The target is the plasmid stabilization system protein ParE from Prosthecobacter.

Target sequence: MGAQVLILPLALADLEEAAEFYDEQEPGLGIEVYAFLKQCLLSLRQTAGLHRQKRGIYRYVVLGRFPYYSVYYRLEAGIALIAAVIDNRRDPQFNEDLLKSRF

Starting minibinder sequence: DEEEKEEAYEIYERILELFKKKGGSPQEVAKVLASASASVLAELIEIFSEEGSPDEKERFFSFFRLDLQ

In silico complex, binder last:
């Protein structure tokens, strides 16, 4: 019925980096973006496997309050394994290189 | 692929050895996991699921559970 959601260390660091980015713009905003992204990641309990995928790597394009991120994950044996949370606003080549390093 | 499966199995054995040390070596296990690709970690998850004891699986999966972070 649903999936277990696990986050890899570097993907957790991506969340922390997003929080730092927003805290620099407005103190306290980092807490809000972190909580928002965490809830988006947990939603994969219900939605894992329903996103576009290439060679087993799924991409969930986040919508809502902070609609600037994509979540990349693998789905194995009912487990959504989150490997990257990418800021879509960054240079496309930077993001491509980052993804290669994670998979 | 076969190289990723072999690397995952080597990491599996390494983690089991670390678990045997007093305190379970959580910082050392975290370092080993951080150095592995997502593809290797996916294979490792499968190995623990199929071969790990209940205690070993609980300890291993706790490193990744988002709702415990």
């Amino acid at each position: 019925m649903g999936a277990q959601v696990l986050i890899l260390p570097l993907a957790l660091a991506d969340l922390e980096e997003a929080a730092e980015f927003y805290d620099e713009q407005e103190p306290g905003l980092g807490i809000e973006v972190y909580a928002f992204l965490k809830q988006c990641l947990l939603s994969l309990r219900q939605t894992a496997g329903l996103h576009r995928q290439k060679r087993g790597i799924y991409r969930y394009v986040v919508l809502g309050r902070f609609p600037y991120y994509s979540v990349y994950y693998r789905l194995e044996a009912g487990i959504a394994l989150i490997a990257a949370v990418i800021d879509n606003r960054r240079d496309p080549q930077f993001n491509e290189d980052l993804l290669k390093s994670r998979f | 692929d076969e190289e990723e499966k072999e690397e995952a199995y080597e990491i599996y054995e390494r983690i089991l050895e670390l678990f045997k040390k007093k305190g379970g070596s959580p910082q050392e296990v975290a370092k080993v996991l951080a150095s592995a690709s997502a593809s290797v970690l996916a294979e490792l998850i499968e190995i623990f699921s199929e071969e790990g004891s209940p205690d070993e699986k609980e300890r291993f999966f706790s490193f990744f559970r988002l709702d415990l972070q």

All structures and binding effects are predictions, drawn from evaluating modelled interfaces rather than from measurement.

## Mutant 1: Arg65Gln

Binder Arg65, in the C-terminal loop, lies against target Leu6. With glutamine in its place, the design ranks lower than the starting sequence, which remains the incumbent. No reliable binding mode emerges, so any explanation is tentative, but arginine's length or charge may matter here.

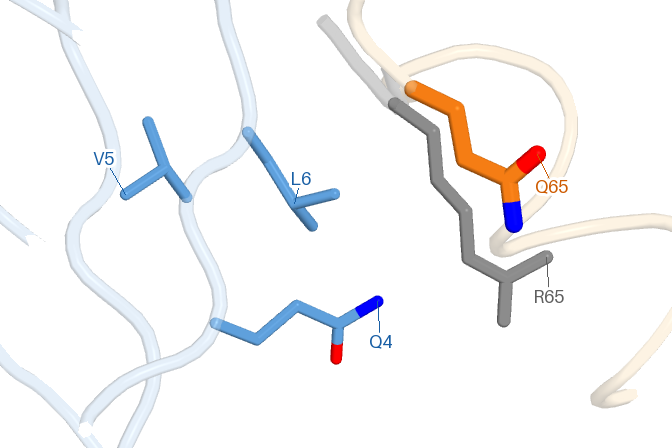
Arg65Gln near target Gln4, Val5 and Leu6, with the old side chain gray, the new one orange and target residues blue. Only one of the repeated predictions is pictured each time, with dashes for its possible hydrogen bonds; the text goes by what most predictions agree on, which may be fewer bonds.

## Mutant 2: Ser39Pro

Ser39, in binder helix 3, only grazes target Arg74 and Phe103. Proline is predicted to diminish binding and is not kept. The binder's placement becomes uncertain. Proline restricts the backbone and has no polar side chain, either of which could be unwelcome beside the target arginine.

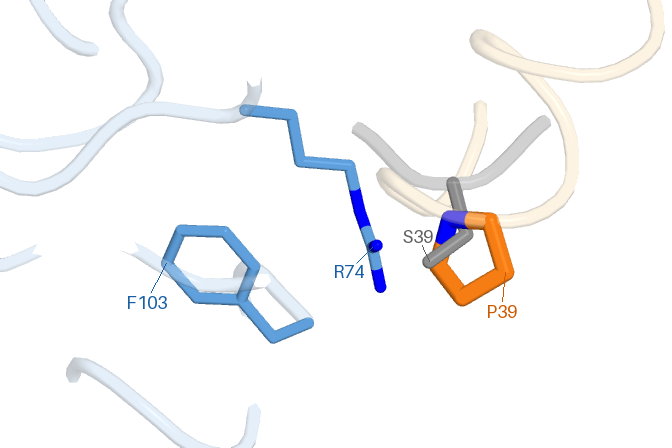
Ser39Pro with target Arg74 and Phe103.

## Mutant 3: Ala34Asn

Ala34, in binder helix 2, makes glancing contact with target Pro9. The asparagine mutant ranks about level with the incumbent, which stays. The contact remains just as faint, suggesting that the amide finds little to gain or disturb.

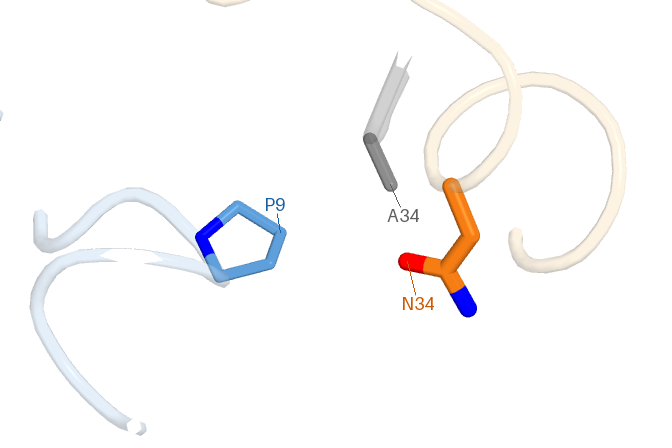
Ala34Asn beside target Pro9.

## Mutant 4: Arg65Gly

This mutation removes the side chain of binder Arg65, which rests on target Leu6. The result is a predicted loss, and the incumbent stands. The complex cannot be modelled with confidence. Glycine offers nothing to cover the leucine and may also loosen the loop.

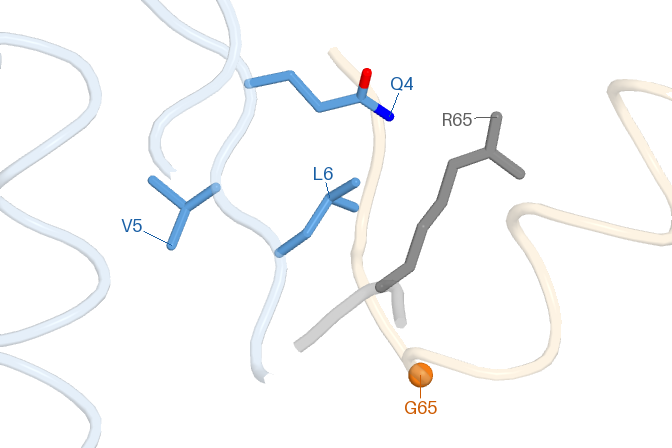
Arg65Gly laid onto the earlier design's pose, with target Gln4, Val5 and Leu6.

## Mutant 5: Leu41Glu

Leu41 of binder helix 3 makes a hydrophobic contact with target Leu8. The glutamate mutant ranks lower and is dropped. It has no dependable docked arrangement, plausibly because a carboxylate would give up water to sit against a nonpolar surface.

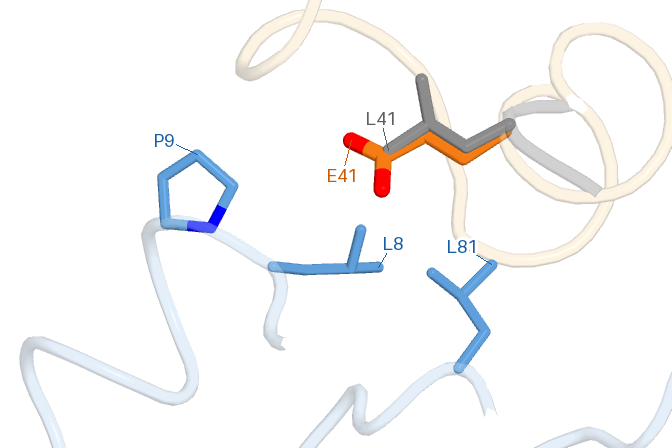
Leu41Glu superimposed on the earlier design's pose, with target Leu8, Pro9 and Leu81.

## Mutant 6: Ser39Ile

Isoleucine replaces binder Ser39, which brushes target Arg74 and Phe103. Predicted binding diminishes, leaving the incumbent in place. The model does not settle on a convincing complex. Like proline, isoleucine cannot hydrogen bond through its side chain, and its branched shape may fit poorly.

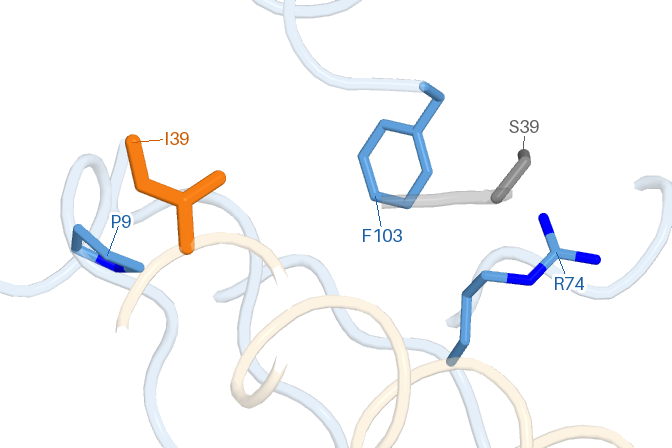
Ser39Ile laid onto the earlier design's pose, with target Pro9, Arg74 and Phe103.

## Mutant 7: Ser39Asn

Binder Ser39, still only just within reach of target Arg74 and Phe103, becomes asparagine. This mutant ranks higher and becomes the incumbent.

Asn39 hydrogen bonds to Arg74 and sits against Phe103. Further along the helix, binder Ala42 gains contact with target Arg74, and binder Ile45 with target Ile79. The amide probably supplies a polar partner that serine is too short to provide and that proline and isoleucine lack.

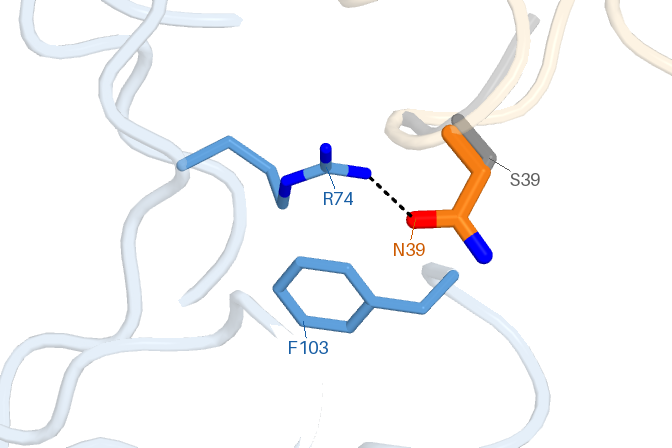
Ser39Asn with target Arg74 and Phe103.

## Mutant 8: Ala42Arg

In the incumbent, Ala42 of binder helix 3 nestles against target Arg74. Arginine brings a large predicted loss and is discarded. No trustworthy pose is found. The long side chain probably crowds a close approach, and it also puts a positive charge next to another.

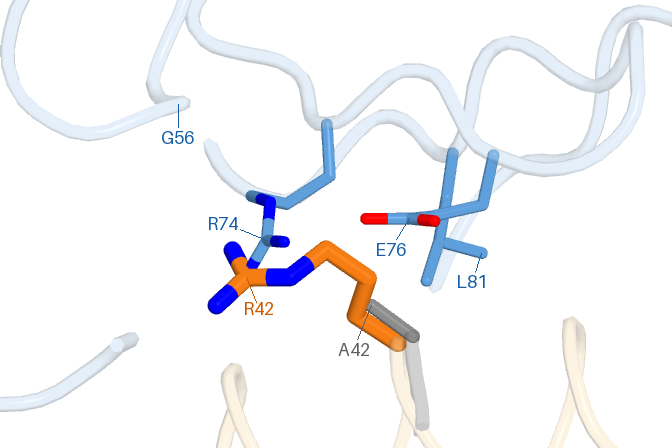
Ala42Arg laid onto the earlier design's pose, with target Arg74, Glu76 and Leu81.

## Mutant 9: Arg65Ile

Binder Arg65 now only skims target Gln4 and Leu6. With isoleucine there, the design ranks far lower, so the incumbent is retained. The docking is again uncertain. Such light contacts do not explain so large a drop, though all three replacements remove arginine's reach and charge.

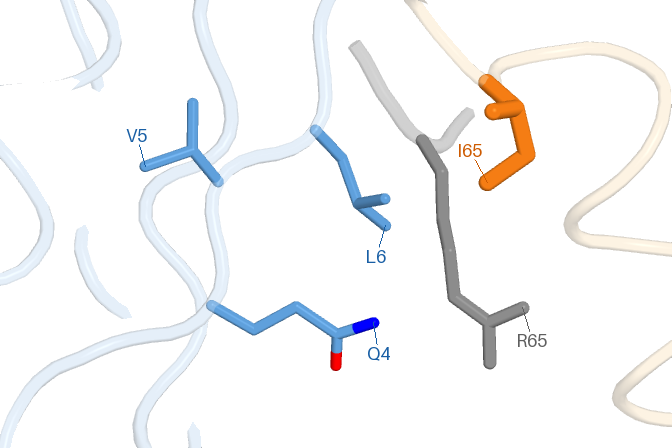
Arg65Ile with target Gln4, Val5 and Leu6.

## Mutant 10: Leu66Phe+Asp67Gln

In the binder's C-terminal loop, Leu66 lodges among target Ile7, Lys38, Leu41 and Leu42, while Asp67 lightly touches target Arg45. Together, the mutations are predicted to diminish binding, and neither is carried forward.

Phe66 holds no consistent target contact. Gln67 lies against target Ile7 and hydrogen bonds to its backbone, while binder Phe64 loses its own backbone bond to that residue. Binder Leu68 takes up contacts with target Lys38 and Leu42. The tail appears to have slipped into a less favorable register, but the effect cannot be assigned to either mutation alone.

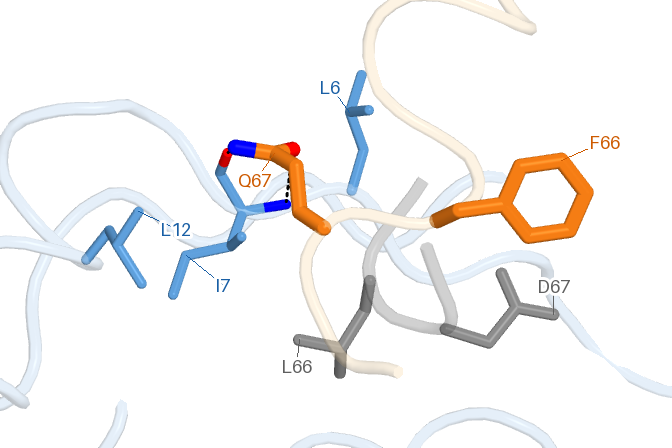
Leu66Phe+Asp67Gln with the old binder laid onto the new pose, showing target Leu6, Ile7 and Leu12.

## Mutant 11: Ala38Leu

Ala38, in binder helix 3, touches target Phe103 and forms a backbone-to-backbone hydrogen bond with target Arg102. Leucine is predicted to diminish binding sharply and is rejected. The mutant cannot be placed reliably. Where two backbones come this close, there is probably little room beyond a methyl group.

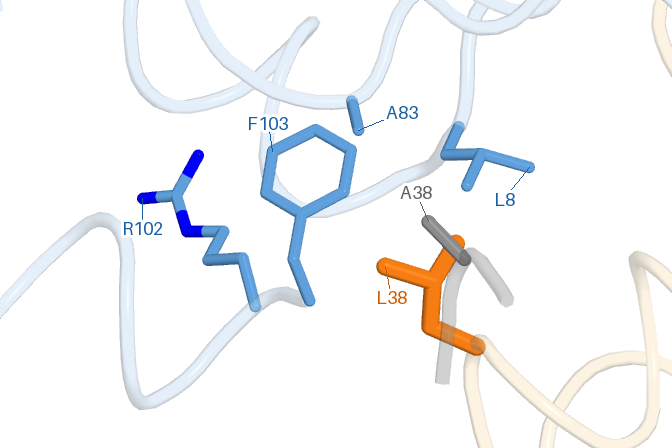
Ala38Leu with target Leu8, Ala83, Arg102 and Phe103.

## Mutant 12: Leu68Ser

Leu68, near the binder's C terminus, has no lasting contact with the target. Serine gives a large predicted gain, and this mutant takes over as the incumbent.

Ser68 has no persistent contact either. Elsewhere, binder Ser37 gains contact with target Phe103, and binder Phe64 with target Pro9. These changes do not readily account for the size of the gain. One possibility is that removing a spare leucine discourages a competing tail arrangement like that of mutant 10.

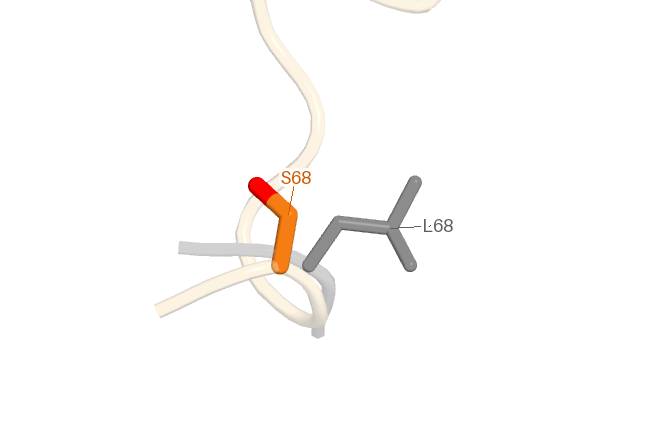
Leu68Ser, with no target residue close enough to be drawn.

## Mutant 13: Ala42Leu

Leucine replaces binder Ala42, whose methyl group meets target Arg74. The mutant ranks lower, and alanine stays.

Leu42 reaches target Arg74, Glu76 and Leu81, but binder Asn39 loses contact with target Phe103, and binder Ile45 and Phe61 both lose target Ile79. Added bulk seems to prop the surfaces apart, which would also fit the arginine result.

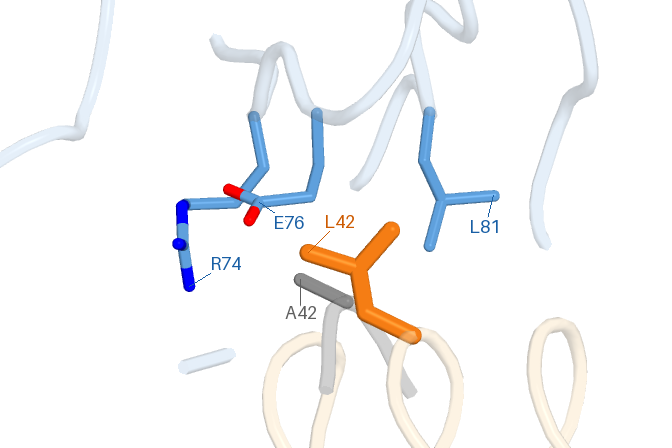
Ala42Leu with target Arg74, Glu76 and Leu81.

## Mutant 14: Phe61Ile

Phe61, in binder helix 4, covers target Leu6 and Ile79. Isoleucine is predicted to boost binding and is adopted into the incumbent.

Ile61 keeps both partners. In addition, binder Ile45 reaches target Glu76, binder Arg65 hydrogen bonds to target Gln4, and binder Leu66 forms a backbone-to-backbone hydrogen bond with target Val5. The smaller hydrophobic side chain may let the tail settle closer to the target's N-terminal strand.

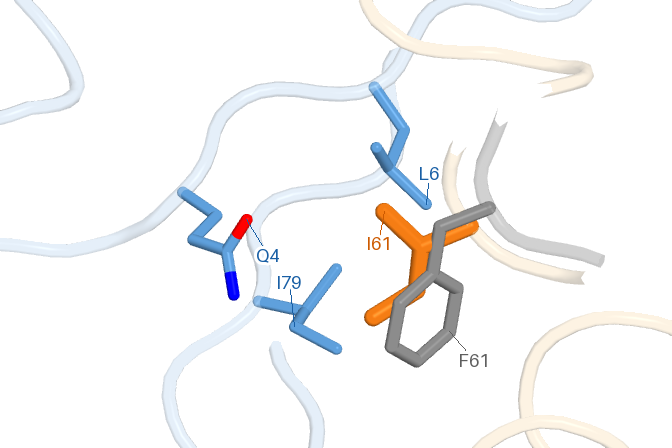
Phe61Ile with target Gln4, Leu6 and Ile79.

## Mutant 15: Ser37Val

Ser37, in the loop before binder helix 3, rests against target Phe103. The valine mutant ranks far lower and is set aside. Its binding mode is unresolved. A serine in this location often caps the following helix, which valine cannot do, and the extra bulk may also crowd Phe103.

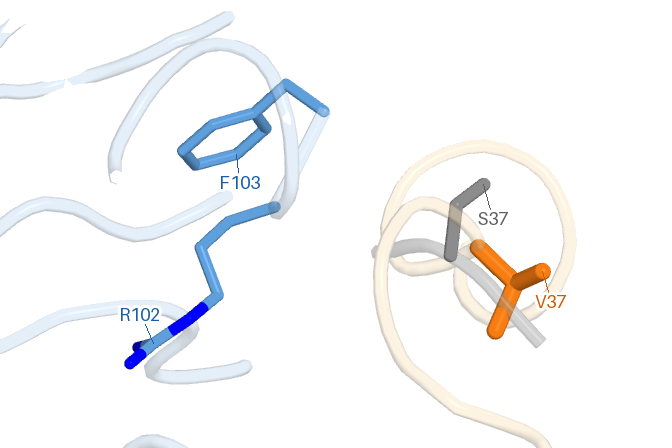
Ser37Val with target Arg102 and Phe103.

## Mutant 16: Glu46Arg+Phe64Leu

Glu46, in binder helix 3, sits close to the like charge of target Glu76. Phe64, in binder helix 4, spans target Leu6, Ile7, Leu8 and Pro9 and shares a backbone hydrogen bond with Ile7. The pair yields a predicted gain, and both mutations are kept.

Arg46 lies against Glu76 and forms a salt bridge with it. Leu64 retains the Leu6 contact and the backbone bond but gives up the rest. Binder Ala38 gains contact with target Leu8, and binder Leu41 with target Leu81. Turning repulsion into attraction is a plausible benefit, as is closer seating with a smaller side chain, but neither mutation is tested alone.

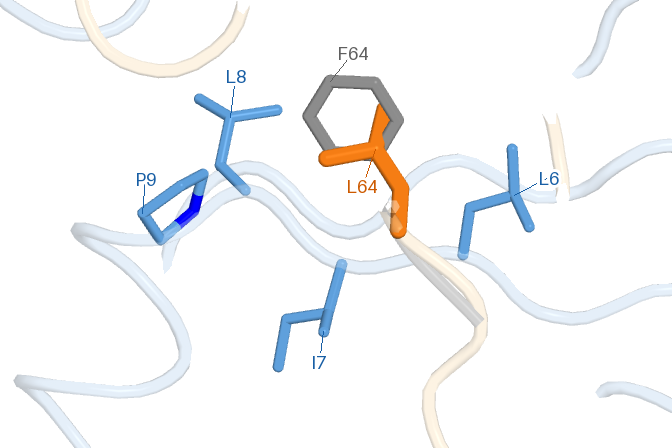
Phe64Leu with target Leu6, Ile7, Leu8 and Pro9.

## Final design and target preferences

The best design is mutant 16, carrying Ser39Asn+Glu46Arg+Phe61Ile+Phe64Leu+Leu68Ser. It ranks far higher than the starting sequence, and its interface is modelled with confidence.

Final sequence: DEEEKEEAYEIYERILELFKKKGGSPQEVAKVLASASANVLAELIRIFSEEGSPDEKERFISFLRLDSQ

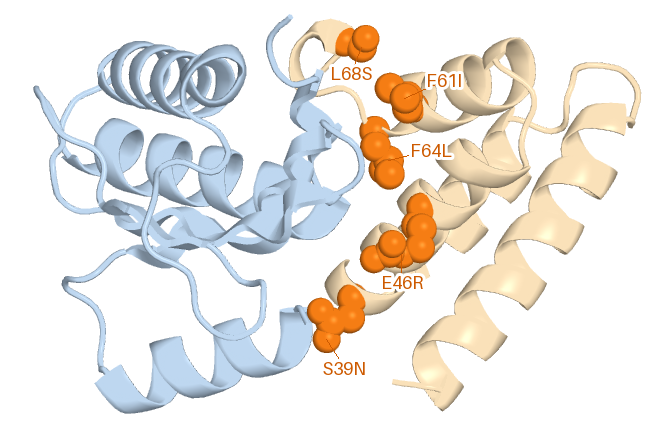
The final complex, with the target pale blue, the binder pale orange and side chains that differ from the start as orange spheres.

The predictions favor aliphatic side chains over the target's hydrophobic strand residues Leu6, Ile79 and Leu81 and the adjoining Leu8, supplied by binder Leu41, Ile45, Ile61 and Leu64. They favor small residues where the binder approaches target Phe103 and Arg74, namely Ser37, Ala38 and Ala42. Polar target residues are met by complementary partners: Asn39 for Arg74 and, with less direct evidence, Arg46 for Glu76 and Asp67 for Arg45.

In the binder's tail, the favored arrangement has the backbones of Leu64 and Leu66 bonded to target Ile7 and Val5. Arg65 reaches target Gln4, and the Leu66 side chain sits among target Val5, Ile7, Lys38, Leu41 and Leu42. Binder position 68 fares better as serine than as leucine, despite making no steady contact.

The predictions argue against added bulk at binder positions 37, 38 and 42, proline or isoleucine at 39, a negative charge at 41, and replacing Arg65 with glutamine, glycine or isoleucine.